The target is acylphosphatase from Actinomycetota: MTGPGPRRDEARLSAWVHGHVQGVGFRWWTRARALELGLTGFASNRPDGRVHVVAQGSREACEKLLELLRSGETPGSVDKVIADWAEPDATMTGFSER

The starting antibody Fv, numbered sequentially along each chain: VH: QVQLQESGPGLVKPSETLSLTCTVSGGSISSDDVNWGWIRQPPGKGLEWIGSIYGIRSPFYNPSLKSRVTISVDTSKNQFSLKMNSMTAADTAVYYCARQTELEIEDSGGYSPPAFDYWGQGTLVTVSS VL: QSALTQPPSVSGAPGQRVAISCTGSSANTSPGQEFHWYQQLPRTAPKLLIYGNSNRPSGVPDRFSGSQSGTSASLVITGLQPEDEADYFCQSILARPLAYVFGTGTKVTVL

Predicted structure:
């Protein structure tokens, strides 16, 4: 299978993760996967029980992270992931847990 | 203060099923943001994680033991349980129940992955004919 | 067997510094790897000693410190005390599949 060349376009993924995803190591797991993919961003616990995941990098890497969030491999139990795409934020560095 | 206490038989015959119960006091087993686990230690040896359950709904297990382990919760008794099928002499160990929680990192404001922050006293299970 | 290797034993005189290594492999670790440490006094249950590489729970003396570098972690005890004679276990979390893994354990002997 011929691989595409490297993606040059930056993308911003905003994913809202529903399920039993707080207190289970989900933010740690998400950060670890994001770092493996070379992504910047954050994973943030929300008061309503969701986790908000923001990731920036190549579109391909962001899509891979989204696939992983839906994979059943996460800590806890993910019921659904609502994803939106936005313009990159040039000030984003590292990947943090919030 | 949360406390955990294991209960169950100290002696199991080979090929039989081990059934242990952990009673949680000083807190609810249904509390948000906590998880519950089982760890064992053969005499004079190291620690082996058996499995855990996220809150009251999502168990996950050590891959090497998964085929014979079940963890369940009884919220009405504030207990969680371990069943382990097909016991052999190699399963002789002290069995611990423990609580897991994410812990805040004061300096950076982040959180660690879950750690076993409270342990039961342990119960010795011997597998012998 | 265990993905995390520790020396079987270390020893020191009271007041000395000892260090315990916990060595993982690149096959079993990832970026963002975090280690926990547990102390097990004789005939007792383990107790959380260090979490998130370097953080001490309330009640753990500051003579215990932890660090992480690459796929490895280290626990340092300064000002060694007789009551520090115990077994020490590192622990990490594998991500695929998700699993909790303890190190092989290190007995600390106070001379």
């Amino acid at each position: 299978m011929t691989g595409p060349g490297p993606r040059r376009d930056e993308a911003r993924l905003s994913a809202w993760v529903h399920g039993h995803v707080q207190g289970v190591g989900f933010r740690w797991w998400t950060r670890a996967r994001a770092l493996e993919l070379g992504l910047t961003g954050f994973a943030s616990n929300r008061p309503d029980g969701r986790v908000h995941v923001v990731a920036q990098g190549s579109r391909e890497a962001c899509e891979k992270l989204l696939e992983l969030l839906r994979s059943g491999e996460t800590p806890g139990s993910v019921d659904k992931v609502i994803a939106d795409w936005a313009e990159p934020d040039a000030t984003m560095t590292g990947f943090s847990e919030r | 203060q949360v406390q955990l206490q294991e209960s169950g038989p100290g002696l199991v015959k080979p090929s039989e099923t081990l059934s242990l119960t952990c009673t949680v006091s000083g807190g609810s087993i249904s509390s948000d943001d906590v998880n519950w686990g089982w760890i064992r230690q053969p005499p004079g040896k190291g620690l082996e994680w058996i499995g855990s359950i996220y809150g009251i709904r999502s168990p996950f297990y050590n891959p090497s033991l998964k085929s014979r382990v079940t963890i369940s919760v009884d919220t009405s008794k504030n207990q969680f349980s371990l069943k382990m099928n097909s016991m052999t002499a190699a399963d002789t160990a002290v069995y611990y129940c423990a609580r897991q929680t994410e812990l805040e990192i004061e300096d950076s404001g982040g959180y660690s992955p879950p750690a076993f922050d409270y342990w039961g006293q342990g119960t010795l299970v011997t597998v012998s004919s | 067997q265990s993905a995390l290797t520790q020396p079987p034993s270390v020893s020191g005189a009271p007041g000395q510094r000892v260090a315990i290594s916990c060595t993982g492999s690149s096959a079993n670790t990832s970026p963002g790897q975090e280690f926990h440490w547990y102390q097990q006094l004789p005939r007792t249950a383990p107790k959380l000693l260090i979490y998130g590489n370097s953080n001490r729970p309330s009640g753990v003396p500051d003579r215990f410190s932890g660090s992480q570098s690459g796929t490895s972690a280290s626990l340092v005890i300064t000002g060694l005390q007789p009551e520090d004679e115990a077994d020490y276990f590192c622990q990490s979390i594998l991500a695929r599949p998700l699993a909790y893994v303890f190190g092989t354990g290190t007995k600390v002997t106070v001379l």

All structures here are modeled, and every effect on binding is a prediction drawn from them, not a measurement.

How would VH Y54H, VH E102Q and VL A95F change engagement with the target? They are predicted to weaken it greatly, and the starting design remains the template, our best so far. In it, VH Y54 rests on target V24, P75 and G76, while VL A95 grazes target W29 and R33. VH E102 lies against target G23 and G25, hydrogen-bonds to the G25 backbone and forms a salt bridge with R27. Glutamine lacks the charge for that bridge, but the variant has no reliable pose, so we cannot single out a cause.

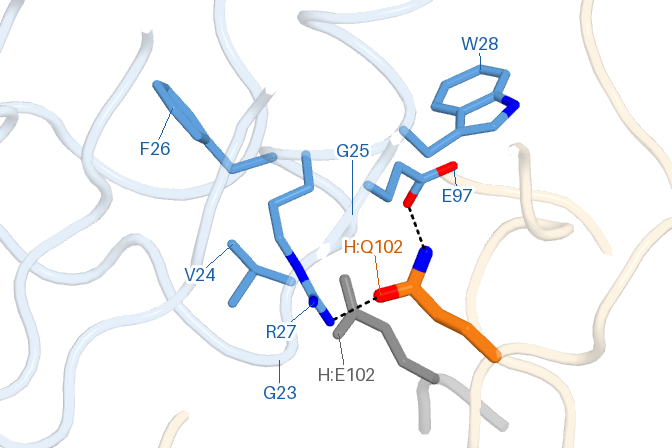
VH E102Q near target G23, G25 and R27, with the old side chain gray, the new one orange and target residues blue. In every panel, a dashed line is a polar contact in that particular model; the text counts only contacts that most of the models share.

Does VL R96P retain less affinity than the template? Yes, far less is predicted. The arginine forms a salt bridge with target E36, despite sitting near positively charged target R33. Proline makes no lasting contact, and VL P31 also slips off target L35. Losing the bridge and constraining the CDR-L3 backbone probably outweigh any relief from repulsion.

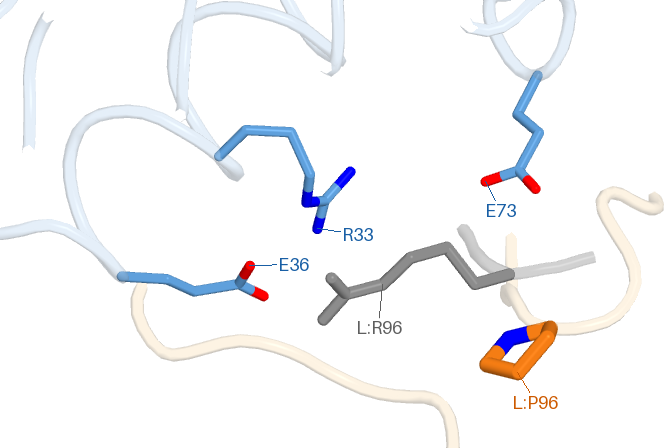
VL R96P beside target R33, E36 and E73.

What is the verdict on VH D33N, VH P114L and VL I93V: tighter, looser or the same? Tighter, by prediction, and this variant becomes the template. VH N33 still meets target G23, VH L114 keeps target V24 but leaves G25, and VL V93 stays on target W28. Elsewhere, VL R96 moves away from target R33 and gains a salt bridge with E73. That friendlier charge environment may help, though no mutation can take the credit alone.

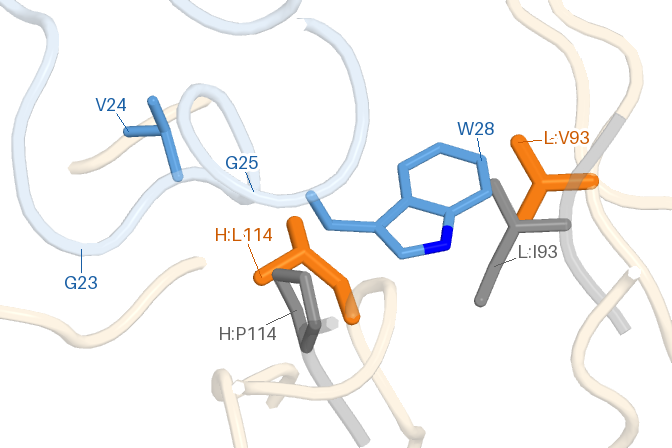
VH P114L and VL I93V with target G23, V24, G25 and W28.

Is VL A95L likely to hurt the interaction? No, it is expected to help, and it joins the template. Alanine offers a backbone hydrogen bond to target W29, whereas leucine reaches the ring of target W28. VL R96 swings back from target E73 to E36, near R33, and VL S30 loses a hydrogen bond to E36. Covering the tryptophan with a hydrophobic side chain plausibly repays these costs.

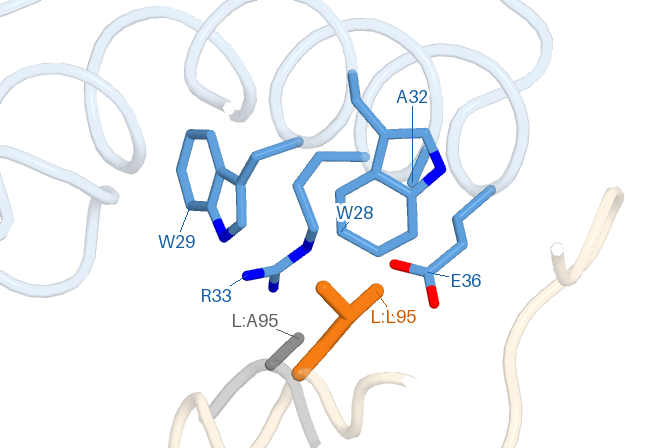
VL A95L among target W28, W29 and R33.

How would binding shift with VH Y54F, VH G109I, VL P31I and VL L98K? It would probably weaken sharply, with no dependable pose to inspect. In the template, VH G109 brushes target E97, VL P31 touches target E36, and VL L98 joins VH Y54 on target P75. Lysine brings charge to that nonpolar contact, which is one possible cause among several.

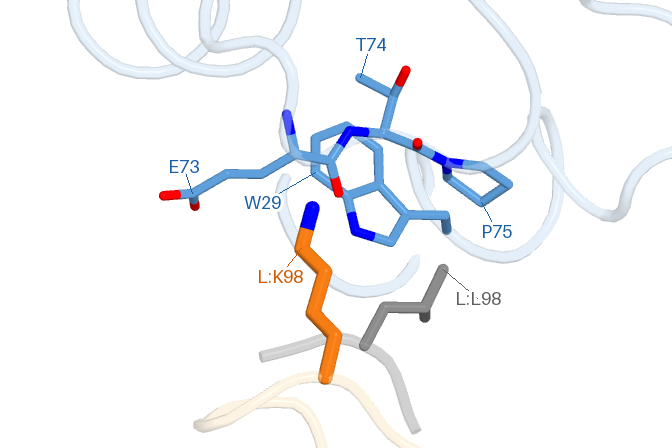
VL L98K overlaid on the template's pose, near target W29, E73 and P75.

Would a variant with VH N35G, VH Y54Q, VL E34D and VL L95P lose its grip? Yes, the modeled grip loosens greatly. VH G35 gives up the hydrogen bond to the target G23 backbone. VH Q54 bonds to the backbone of target V24 and G76 but no longer covers P75. VL P95 trades target W28 for R33 and a backbone bond to W29, while VL D34, like the glutamate, only skims W28. The new polar contacts seem poor compensation.

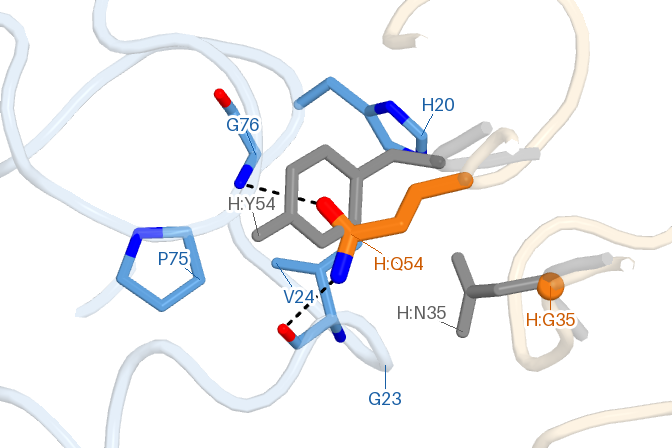
VH Y54Q and N35G with target G23, V24, P75 and G76.

What would VH N33D, VH P113S, VH L114S and VL V93F do to engagement? The prediction is much weaker engagement and no settled pose. VH D33 restores a charge beside target G23, and the serines remove nonpolar surface facing target V24, G25 and W28. VL F93 may also crowd W28, where valine fits.

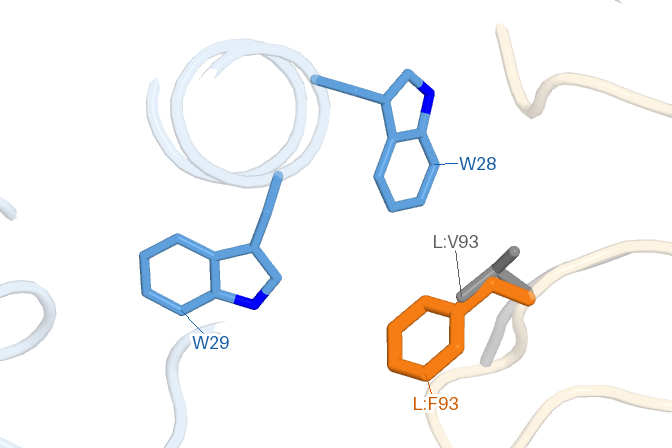
VL V93F overlaid on the template's pose, beside target W28 and W29.

Does a variant carrying VH Y54F, VH G55Y, VH Y111T and VL L98R retain less affinity? Yes, much less is expected, and its placement is uncertain. Threonine removes the VH Y111 ring that lies on target R27, and VH Y55 adds bulk where glycine barely reaches target H20. Again, VH Y54 loses its hydroxyl and a charge faces target P75, so the causes stay entangled.

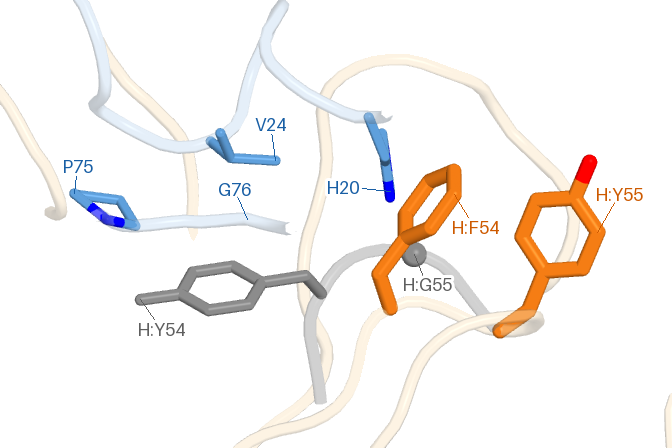
VH Y54F and G55Y overlaid on the template's pose, near target H20, V24, P75 and G76.

Is binding tighter or looser with VH G109P, VH P113S, VH L114N and VL L98F? Far looser is the prediction, without a credible pose. Proline restricts CDR-H3 near target E97, polar side chains replace those on target V24 and W28, and a rigid ring replaces leucine at target P75. Loop shape and packing could both suffer.

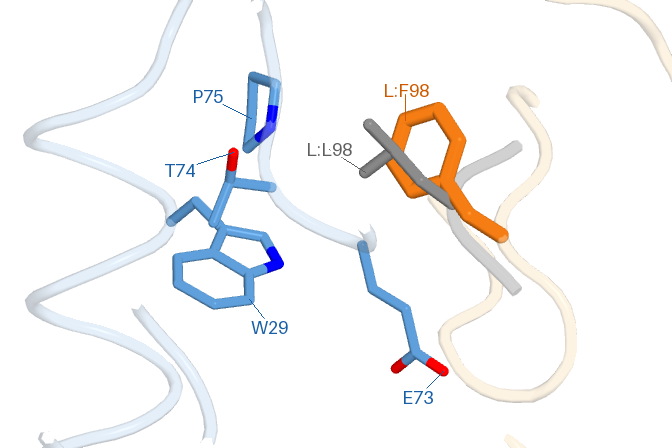
VL L98F overlaid on the template's pose, near target W29 and P75.

Are VL G32A, R96P and L98Y likely to hurt? Yes, they are predicted to weaken binding. VL A32 makes contacts that glycine lacks in the template, bonding through its backbone to target W28 and touching target A32. VL Y98 moves from target P75 to W29, and VL P96 forfeits the bridge to target E36. Since R96P does poorly alone, it is the leading suspect.

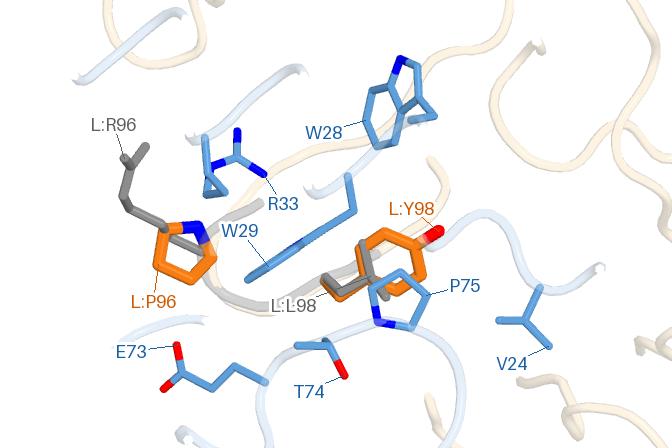
VL L98Y and R96P with target W29, R33, E73 and P75.

Which way would binding move with VH S112V? It would likely fall steeply, and no trustworthy pose emerges. Serine only grazes target W28, so the contacts do not explain this. Perhaps branched valine disturbs the shape of CDR-H3.

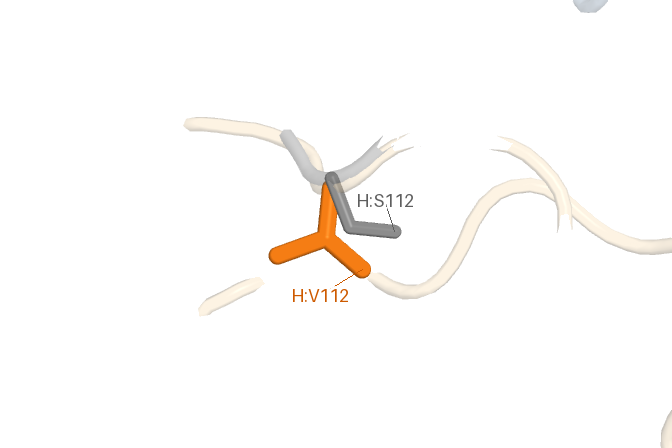
VH S112V, with no target residue close enough to be drawn.

Would VH Y54M, VH E102L, VH L114T and VL L95M loosen the grip? Yes, greatly, according to a prediction that leaves the pose unresolved. VH L102 can neither pair with target R27 nor hydrogen-bond to G25. The other mutations alter packing on target V24, P75 and W28, and may add to the loss.

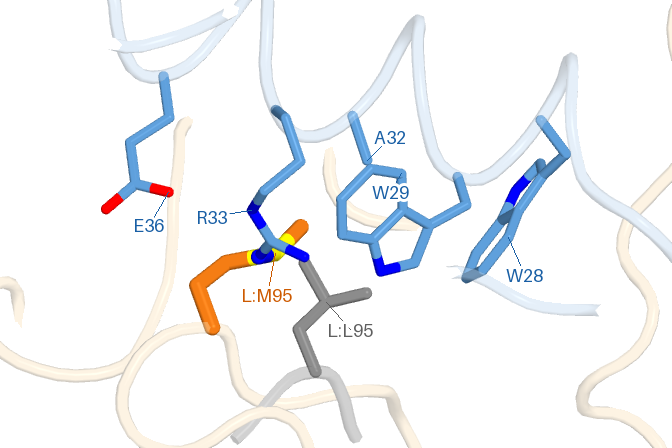
VL L95M near target W28, W29 and R33.

How would VH N35L, VH L114I and VL P31Q affect engagement? Computed engagement drops sharply, with no convincing pose. The VH L35 side chain cannot hydrogen-bond to target G23, VH I114 shifts the branch point facing target V24, and VL Q31 replaces the proline against target E36. Any of these could matter.

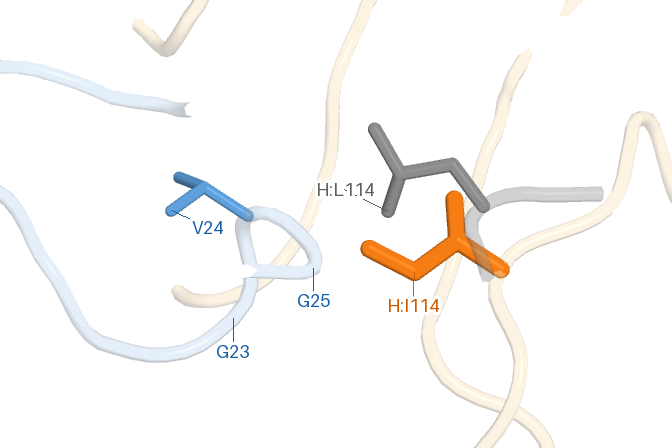
VH L114I overlaid on the template's pose, beside target G23, V24 and G25.

Does VH L114W hold less affinity than the template? Yes, far less is predicted. Leucine sits on target V24 and G25, whereas tryptophan leaves V24 and spreads across G25, W28 and P75. VH E102 also stops packing against G25. The large ring probably displaces well-fitted neighbors, so a broader contact need not be a better one.

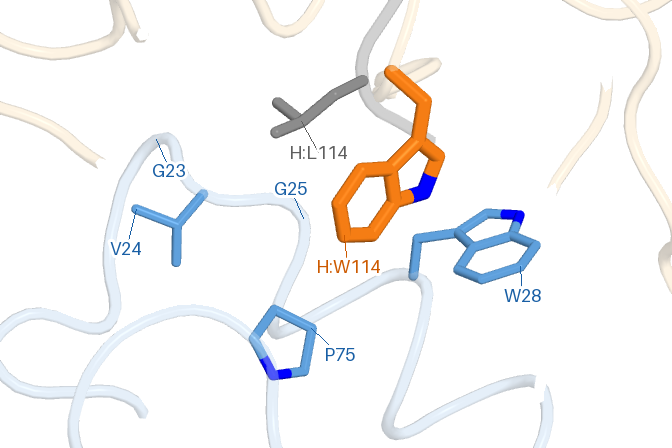
VH L114W among target V24, G25, W28 and P75.

Tighter, looser or the same with VH F60K, VH P113A, VL G32A and VL E34Q? Tighter, as modeled, and these mutations are kept. VH K60 hydrogen-bonds to the target T74 backbone, where phenylalanine has no stable contact. VH A113 releases target W28, but VL Q34 now leans on it, and VL A32 bonds to it through the backbone while touching target A32. VH Y111 shifts from target R27 to R31 and E97, and VH S112 takes over its backbone bond to E97. The gain belongs to the combination.

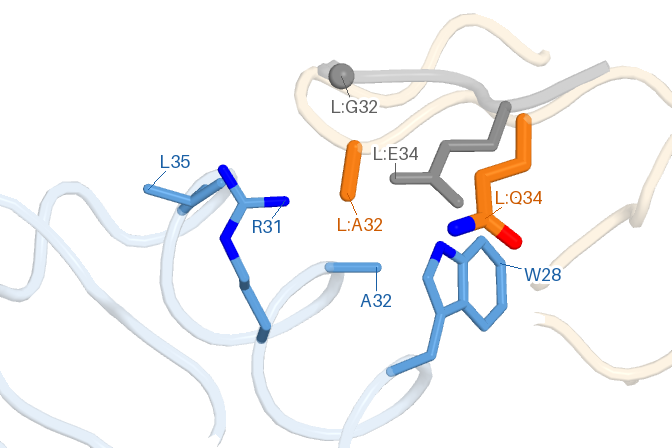
VL G32A and E34Q with target W28, R31, A32 and L35.

This variant is the best overall, predicted to bind far better than the start and with a confidently modeled interface. It carries VH D33N, F60K, P113A and P114L, with VL G32A, E34Q, I93V and A95L: VH: QVQLQESGPGLVKPSETLSLTCTVSGGSISSDNVNWGWIRQPPGKGLEWIGSIYGIRSPKYNPSLKSRVTISVDTSKNQFSLKMNSMTAADTAVYYCARQTELEIEDSGGYSALAFDYWGQGTLVTVSS VL: QSALTQPPSVSGAPGQRVAISCTGSSANTSPAQQFHWYQQLPRTAPKLLIYGNSNRPSGVPDRFSGSQSGTSASLVITGLQPEDEADYFCQSVLLRPLAYVFGTGTKVTVL

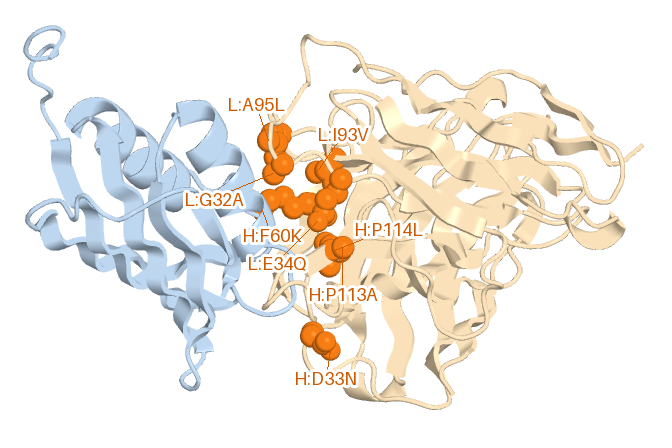
The final complex, with the target pale blue, the binder pale orange and side chains that differ from the start as orange spheres.

What does this target want from a binder? The predictions favor surrounding target W28 with aliphatic side chains at VL 93 and 95, where leucine has a gain of its own, accompanied by VL A32 and Q34. Target V24 and P75 appear to suit the aromatic VH Y54 and medium-sized leucines at VH 114 and VL 98, while VH Y111 covers target R31 and E97.

Around this packing, the favored design places polar groups against the target backbone: VH N35 at G23, VH E102 at G25 and VH K60 at T74. It also pairs opposite charges, VH E102 with target R27, VH R57 with target D79 and VL R96 with target E36, and keeps a small polar VH S112 bonded to target E97.

The clearest things to avoid are proline at VL 96, valine at VH 112 and tryptophan at VH 114, each predicted to be very costly alone. Replacing VH N35, Y54 or E102, or VL L98, also fares poorly every time, but always alongside other mutations, so the case for keeping each is less direct.